# Notebook: a minibinder against a DUF4387 domain-containing protein

## The starting design and how it sits

The target is a DUF4387 domain-containing protein from Jannaschia. Everything below, structures and outcomes alike, is computed; nothing here has been measured in an assay.

Target sequence: MSELGQIVERIRSKNAGPFWITIDIFCNADGYERVVVIPTEVFAERLRASGLKRFDLPELNVVKISLPRPQIQGSARDRDMHGAALANVLTGMPVL

Starting binder, 89 residues: MSEKLSEKELEKLRKALLKTAERMVEDAKKKGLDVKDDIKEEILDLWDEILIQGGGKEFAKEKFKEALKKAKEIKGSENLYNIFIKLIQ

Computed backbone of the complex, before any changes:
């Protein structure tokens, strides 16, 4: 059993506007073949998220996942639920 | 705020982005190089701004013009721009 971060070259995440977060999983060819077969539900459960959009980009060896940004409007704690935080959650995800 | 792209227009743009990415990989392989991460990030950023964020057509047009200037040397980027312009006319 490996962790996703051991299989892929890089994971990044960032805001895509005020309502979406996007996560890009950068792979080499071998890693891509292992990641692309992971069901979307596995990512959704790991991220504790619903409404995921998933895009498999074999030309780039990238799997892109977009999710609605959690909304705590106007809060001083409307945190950077962006980039590094969700990328780190996926980095530790177990993969068979 | 500009008109949103239809589902069919989004699919055409998705296919054009993927075809551009395929050509970038082929061109890099001919030069003995991998596609550089910053170029991949430009394509992925365009995907986010146009296909996910849903910005207006004028905003998307300006982003494509900037991307085209940066990607002039990359075969296929002008084709992506032309497809997008047709979609948002």
């Amino acid at each position: 059993m490996s962790e996703l971060g051991q299989i892929v070259e890089r994971i990044r995440s960032k805001n895509a506007g005020p309502f979406w977060i996007t996560i890009d999983i950068f792979c080499n060819a071998d890693g891509y073949e292992r990641v692309v077969v992971i069901p979307t539900e596995v990512f959704a459960e790991r991220l504790r998220a619903s409404g995921l959009k998933r895009f498999d980009l074999p030309e780039l060896n990238v799997v892109k996942i977009s999710l609605p940004r959690p909304q705590i409007q106007g809060s001083a704690r409307d945190r950077d639920m962006h980039g590094a935080a969700l990328a780190n959650v996926l980095t530790g995800m177990p993969v068979l | 705020m500009s008109e949103k792209l239809s589902e069919k227009e989004l699919e055409k743009l998705r296919k054009a982005l993927l075809k551009t990415a395929e050509r970038m990989v082929e061109d890099a392989k001919k030069k003995g190089l991998d596609v550089k991460d910053d170029i991949k990030e430009e394509i992925l950023d365009l995907w986010d701004e146009i296909l996910i964020q849903g910005g207006g057509k004028e905003f998307a047009k300006e982003k494509f013009k900037e991307a085209l200037k940066k990607a002039k040397e990359i075969k296929g980027s002008e084709n992506l721009y032309n497809i997008f312009i047709k979609l948002i006319q």

The binder lays its first two helices against a target surface built mostly from strands, with E59 and L60 on a helix. Helix 2 does most of the work. Binder L44 sits at the centre, against target D24, F26, L60, V62 and K64. Nearby, W47 covers F55, L57 and K64, while I52 lies against W20, F55 and S66. K40 contacts F26 and L60, and its side chain hydrogen-bonds to the backbone of L60.

Acidic binder residues face a basic part of the target: E41 pairs with R10 and R12, D45 with R12 and K14, and D48 with K14 and K64. Helix 1 adds L18, A21 and E22 around L57, E59 and L60. This design is the first lead.

## L44A and D45E

The first variant trims L44, the central apolar contact, to alanine. It also lengthens D45, which forms salt bridges with target R12 and K14, to glutamate.

It scores below the current lead, which stays in place. The model finds no reliable placement for the new side chains. D45E keeps the negative charge, so the lost apolar bulk at 44 may matter more, but the pair does not separate the two effects.

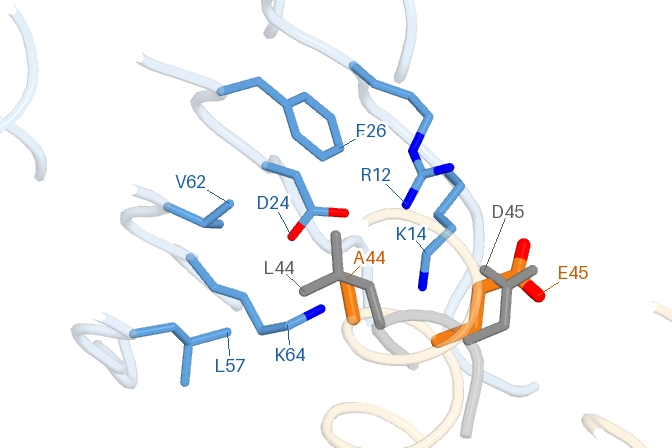
Close-up of L44A and D45E with target residues including R12, K14, F26 and V62; the old side chains are gray, the new ones orange and the target's residues blue. The close-ups each come from a single predicted structure, whose polar contacts are dashed; the text goes by what most predictions agree on, which may be fewer bonds.

## E41I and L44A

Here L44A returns with a different partner. E41, which pairs with target R10 and R12, becomes isoleucine.

Predicted affinity is lower than the lead's, and the lead is unchanged. Again the pose is too uncertain to read new contacts. Isoleucine cannot form salt bridges with the arginines, and alanine offers less apolar surface; either loss could contribute.

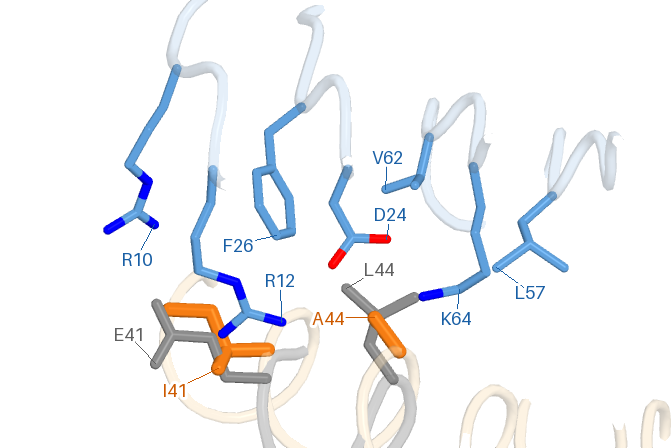
Close-up of E41I and L44A, with target R10, R12, F26 and V62 among the residues drawn.

## K40D and I52Q

This variant changes both ends of the helix 2 contact. K40, which touches F26 and L60 and hydrogen-bonds to the L60 backbone, becomes aspartate. I52, resting on W20, F55 and S66, becomes glutamine.

The double substitution underperforms the lead in silico and is set aside. No trustworthy pose emerges. K40D reverses the charge and shortens the side chain, which probably disturbs the lysine's contacts; the share due to I52Q is unknown.

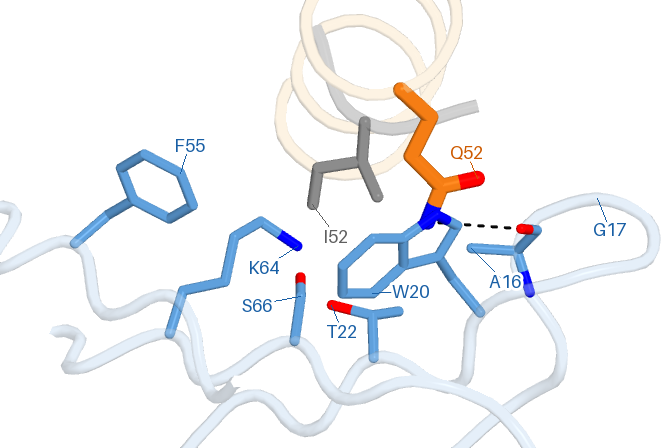
Close-up of I52Q beside target residues including W20, F55 and S66.

## K40W and L44Y

Two aromatic residues enter helix 2. K40W replaces the lysine that holds the L60 backbone, and L44Y replaces the leucine among D24, F26, L60, V62 and K64.

The outcome falls below the lead, which remains the starting design. The modelled interface is not dependable enough to describe. Two much larger side chains may simply crowd this region, though the contacts cannot confirm it.

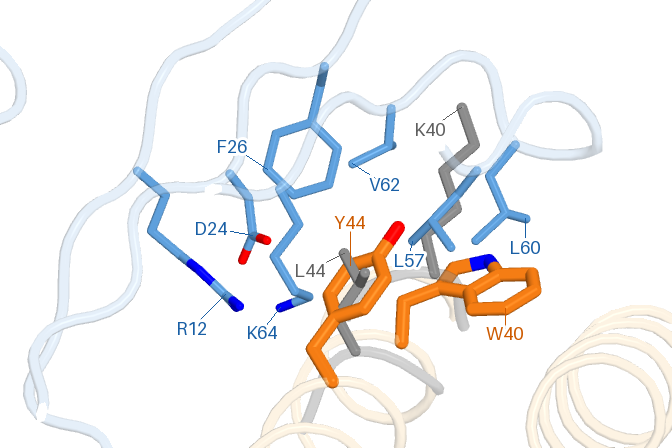
Close-up of K40W and L44Y, with target F26, L60 and V62 among the residues drawn.

## L51E, I52H and E58D

Three substitutions come together. L51 and E58 have no lasting contact with the target, while I52 covers W20, F55 and S66. They become glutamate, aspartate and histidine respectively: L51E, E58D and I52H.

This variant outperforms the lead in silico and becomes the new lead. E51 now forms a salt bridge with target K53 and touches F55. H52 keeps W20 and S66, adds A16 and hydrogen-bonds to S66, but gives up F55. D58 still makes no steady contact. The added polar and charged pairings are a plausible reason for the gain, shared among edits that were not tested separately.

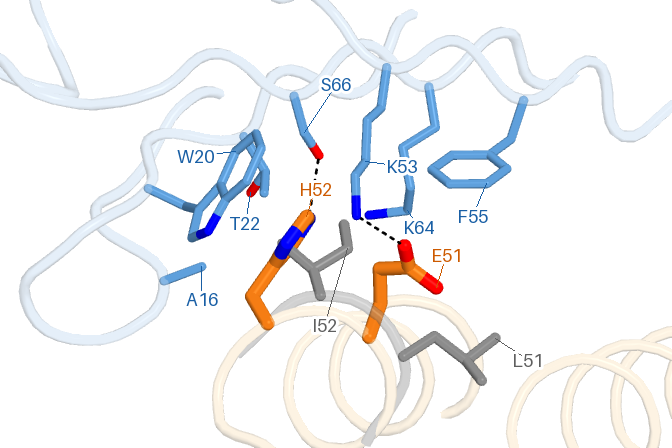
Close-up of L51E and I52H, with target W20, K53, F55 and S66 among the residues drawn.

## V25I

A single substitution on helix 1 follows. V25 sits at the edge of the interface, with only a marginal contact to target E59. Isoleucine is slightly larger and equally apolar.

Predicted affinity is higher, and V25I is carried forward. I25 makes a similarly faint contact, now with L60. L18 gains L60 as well, while A21 loses it and E41 no longer pairs with R12. These mixed, small shifts do not clearly explain the improvement.

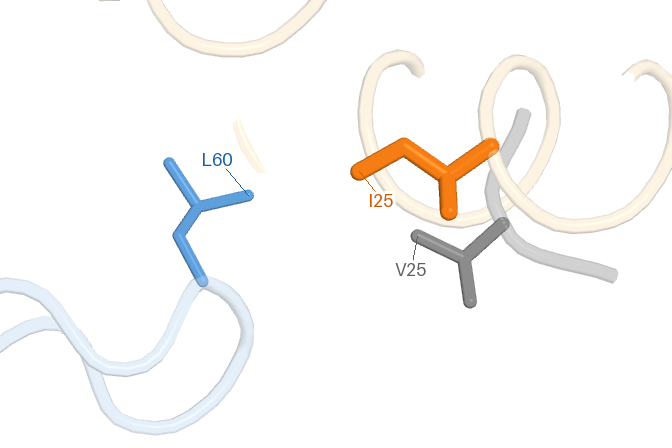
Close-up of V25I near target L60, with the old binder laid onto the new pose.

## R14M and E41D

R14 on helix 1 lies against target F55. E41 currently pairs with R10 and touches R12 and F26. The variant exchanges them for methionine and for the shorter acid, aspartate.

It scores level with the lead, so the lead is kept. M14 loses its steady contact, while D41 pairs with both R10 and R12. Elsewhere, K36 forms a salt bridge with E9 and D37 one with R10. The added charge pairs may offset the lost contact at 14, but that balance is only an inference.

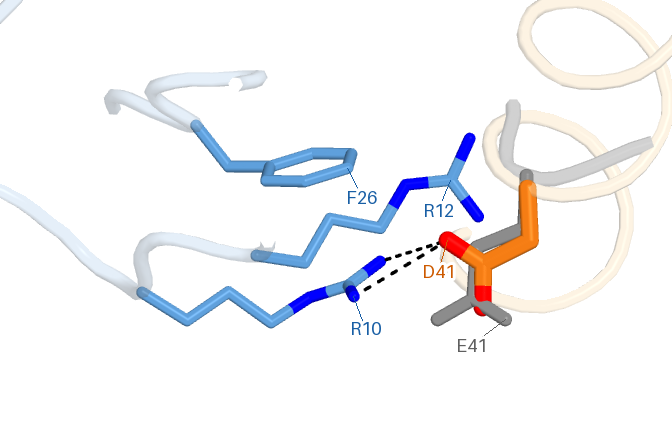
Close-up of E41D with target R10, R12 and F26.

## R14I and L44K

R14, still against F55, becomes isoleucine. In the same variant L44, amid D24, F26, L60, V62 and K64, becomes lysine.

The result is far below the lead, which stays. No confident arrangement is predicted. Placing a positive charge among apolar residues and near target K64 is a likely problem, although R14I may also contribute.

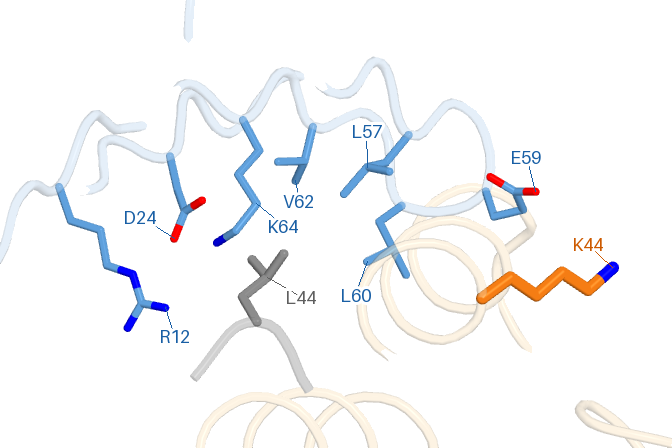
Close-up of L44K, laid onto the earlier design's pose, with target F26, L60, V62 and K64 among the residues drawn.

## E41R and D45N

Both substitutions remove acids that face target arginines. E41, paired with R10, becomes arginine; D45, paired with R12 and K14, becomes asparagine.

The variant neither gains nor loses appreciably against the lead, which is retained. R41 now sits near the like-charged R10, while N45 hydrogen-bonds to R12. E22 also comes close to target E59, another like charge. On charge alone a drop might be expected, so the contacts do not explain why the score holds.

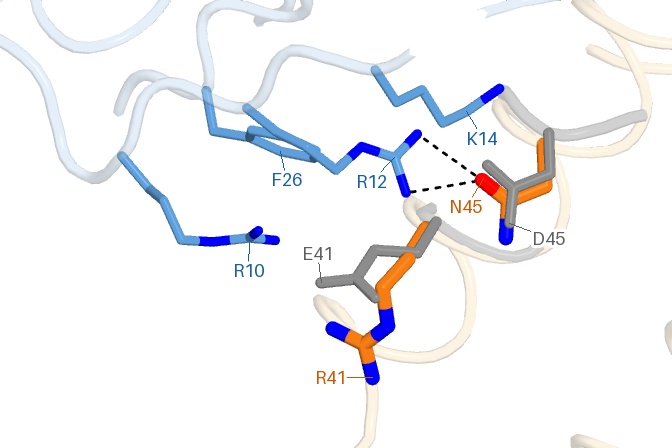
Close-up of E41R and D45N with target R10, R12, K14 and F26.

## E22L, D45N and E51F

D45N reappears, removing the acid opposite R12 and K14. E22, which touches target E59, becomes leucine, and E51, paired with K53 and resting on F55, becomes phenylalanine.

The triple variant underperforms the lead by a wide margin and is dropped. Its pose cannot be trusted. D45N was tolerated alongside E41R, so it seems unlikely to account for the whole fall; losing the E51 charge opposite K53 is one candidate.

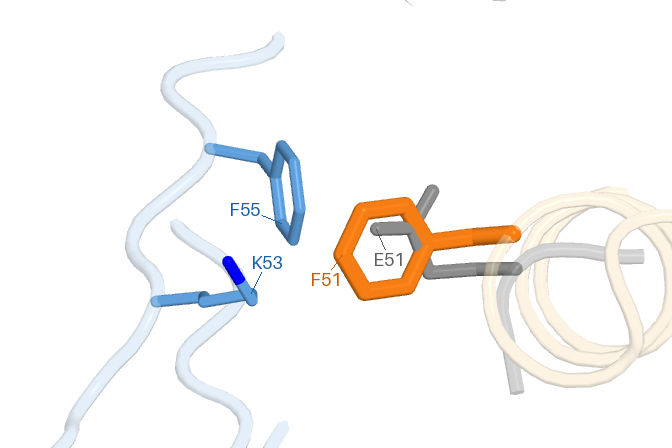
Close-up of E51F with target K53 and F55.

## E51L, H52K and D58E

This variant revisits three positions. E51, the partner of K53, becomes leucine. H52, which touches A16, W20 and S66 and hydrogen-bonds to S66, becomes lysine. D58, without a steady target contact, becomes glutamate.

Predicted affinity is much lower, and the lead does not move. The new contacts are unresolved. Losing the acid at 51 and introducing a positive charge at 52 may both hurt, but their effects are not isolated.

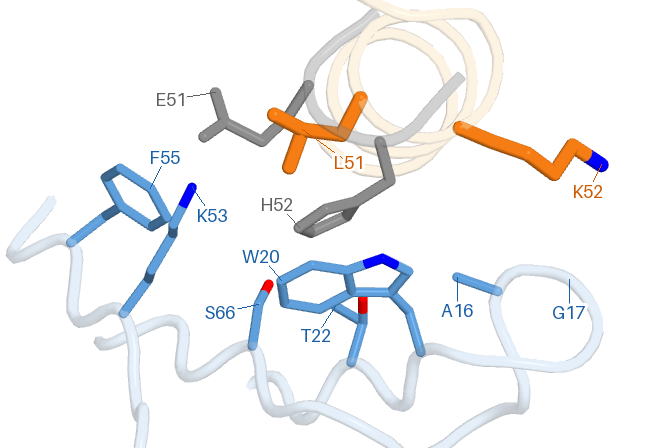
Close-up of E51L and H52K, with target W20, K53, F55 and S66 among the residues drawn.

## L44E

L44 is now changed alone. The leucine touches D24, F26, L60, V62 and K64; glutamate puts a negative charge in its place.

The variant scores far below the lead, which is kept. No reliable pose is available, but this time the penalty belongs to one substitution. A charged side chain probably suits the apolar neighbours poorly and also lies near acidic D24.

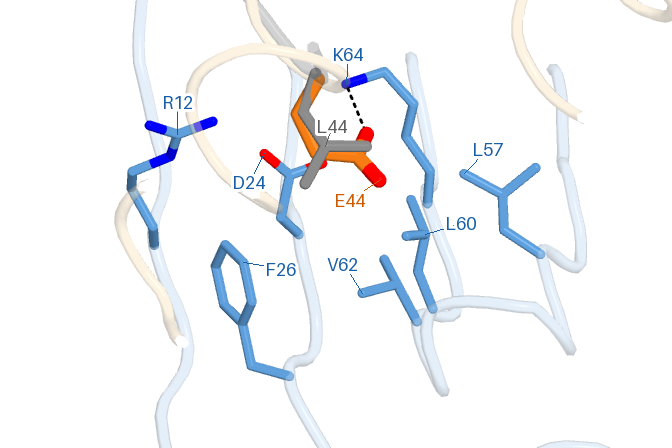
Close-up of L44E, with target D24, F26, L60 and V62 among the residues drawn.

## L18Y and L44K

L18 on helix 1 touches L57, E59 and L60 and becomes tyrosine. L44K is tried again, in the same central patch.

This pair also lands far below the lead, leaving it unchanged. The prediction gives no dependable contacts. The outcome fits a poor match between charge and the apolar patch at 44, while the effect of L18Y remains hidden.

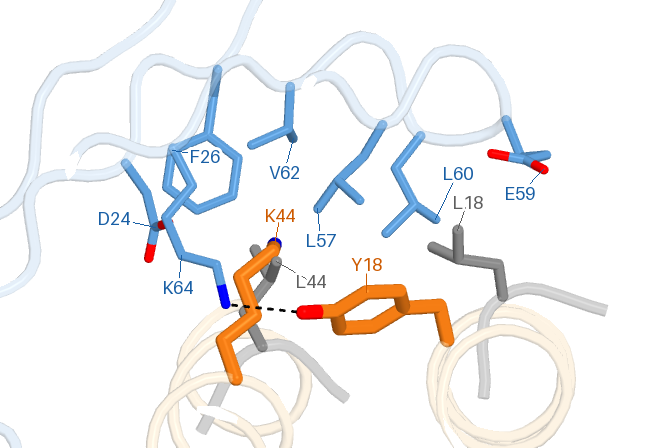
Close-up of L18Y and L44K, with target L57, L60 and V62 among the residues drawn.

## W47D and D48Y

Two neighbouring residues change character. W47, spread over F55, L57 and K64, becomes aspartate. D48, which forms salt bridges with K14 and K64 and hydrogen-bonds to T22, becomes tyrosine.

The variant is far weaker by prediction, and the lead stands. Its pose is unresolved. The exchange removes a large aromatic surface at 47 and a negative charge at 48, both plausible losses that cannot be weighed separately.

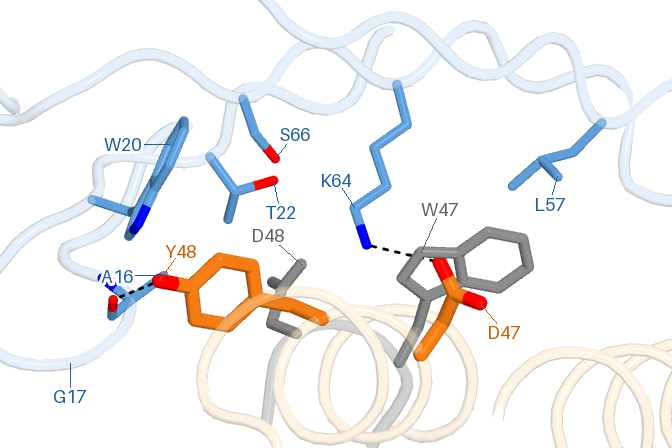
Close-up of W47D and D48Y, with target T22, L57 and K64 among the residues drawn.

## E51M

Only E51 changes here. It forms a salt bridge with target K53 and touches F55; methionine is uncharged and apolar.

E51M scores below the lead and is not carried forward. M51 holds no steady target contact. With no other edit involved, the loss of the charge pair with K53 is the likeliest reason.

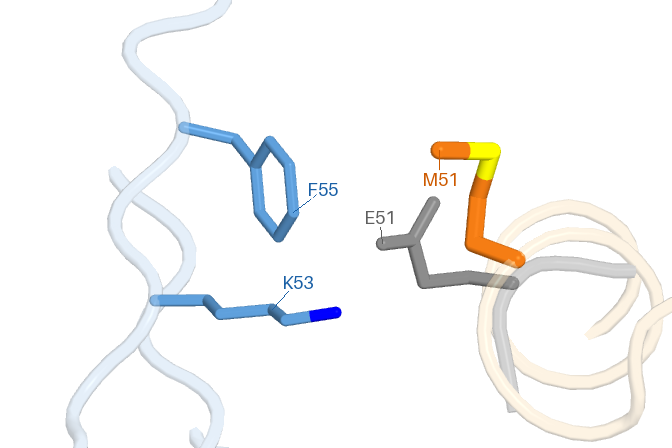
Close-up of E51M with target K53 and F55.

## D37E and A67F

D37 on helix 2 sits near target E9, a like charge, and becomes the longer glutamate. A67 on helix 3 has no steady target contact and becomes phenylalanine.

The variant rises above the lead, and both substitutions are carried forward. E37 remains close to E9 but also forms a salt bridge with R10. F67 still makes no lasting target contact. The new charge pair may help, though A67F could act in a way the contacts do not show.

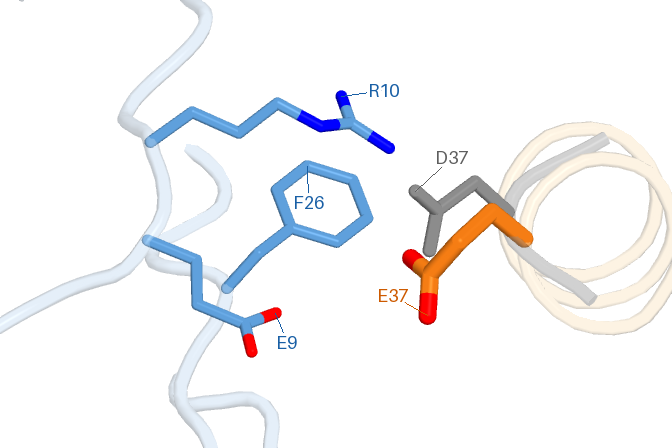
Close-up of D37E with target E9, R10 and F26.

## L18P and E41D

L18, against L57, E59 and L60, becomes proline, a residue usually disfavoured within helices. E41, paired with R10 and touching F26, becomes aspartate.

This variant outperforms the lead in silico and takes its place. P18 keeps E59 and L60 but loses L57. D41 pairs with both R10 and R12; K19 gains E59 and A21 gains L60, while L44 gives up L60. The extra arginine pairing is a reasonable partial explanation, but the contribution of L18P is unclear.

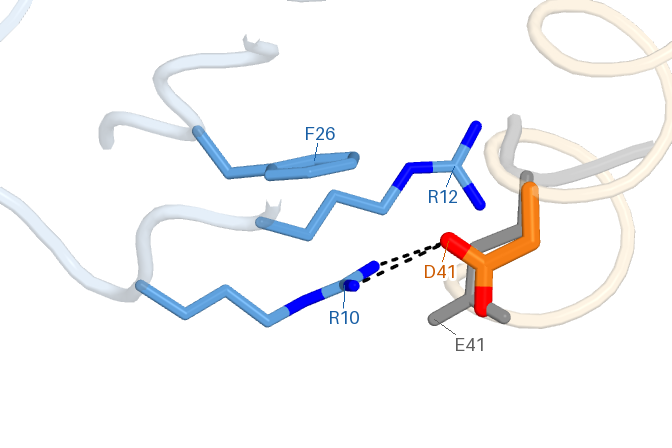
Close-up of E41D with target R10, R12 and F26.

## The final design

The last lead is the best design overall. It combines L18P, V25I, D37E, E41D, L51E, I52H, E58D and A67F, and is predicted to be far better than the start, with a confident modelled interface.

Final binder: MSEKLSEKELEKLRKALPKTAERMIEDAKKKGLDVKEDIKDEILDLWDEIEHQGGGKDFAKEKFKEFLKKAKEIKGSENLYNIFIKLIQ

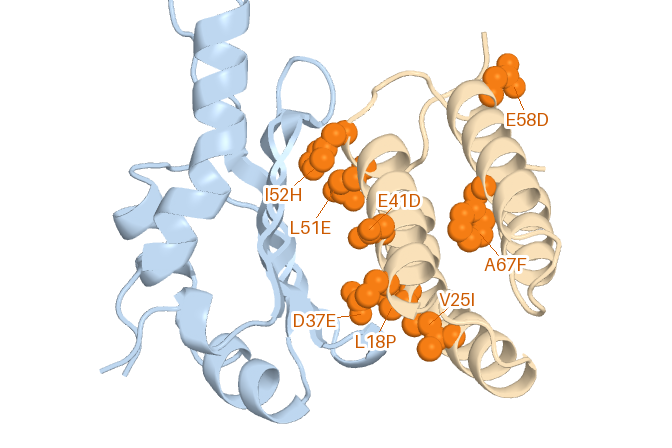
The whole final complex, with the target pale blue, the binder pale orange and the side chains that differ from the start shown as orange spheres.

## What this target wants from a binder

The predictions favor an apolar centre surrounded by well-placed charge. Position 44 is the clearest case: keep leucine against F26 and V62. Glutamate alone is heavily penalized, and variants containing lysine, alanine or tyrosine there also fall, though always with a partner edit.

At 51, favor glutamate opposite K53; methionine alone lowers the score. At 41, a short acid can reach both R10 and R12, but its benefit is not isolated, and arginine was tolerated in one pair. Glutamate at 37 can also reach R10, with the same caution because A67F came with it.

Keeping W47 for its broad aromatic contact, D48 for K14 and K64, and K40 for L60 is sensible, but their replacements were tested only in combinations. D45 pairs with R12, yet asparagine can be tolerated. At 52, histidine suits W20 and S66 in the best design; glutamine and lysine appear only in weaker combinations.

On helix 1, isoleucine at 25 is favored on its own, for reasons the contacts leave open. Proline at 18 is acceptable in the final context, not a general rule. Above all, avoid charge at 44 and avoid giving up the acid opposite K53.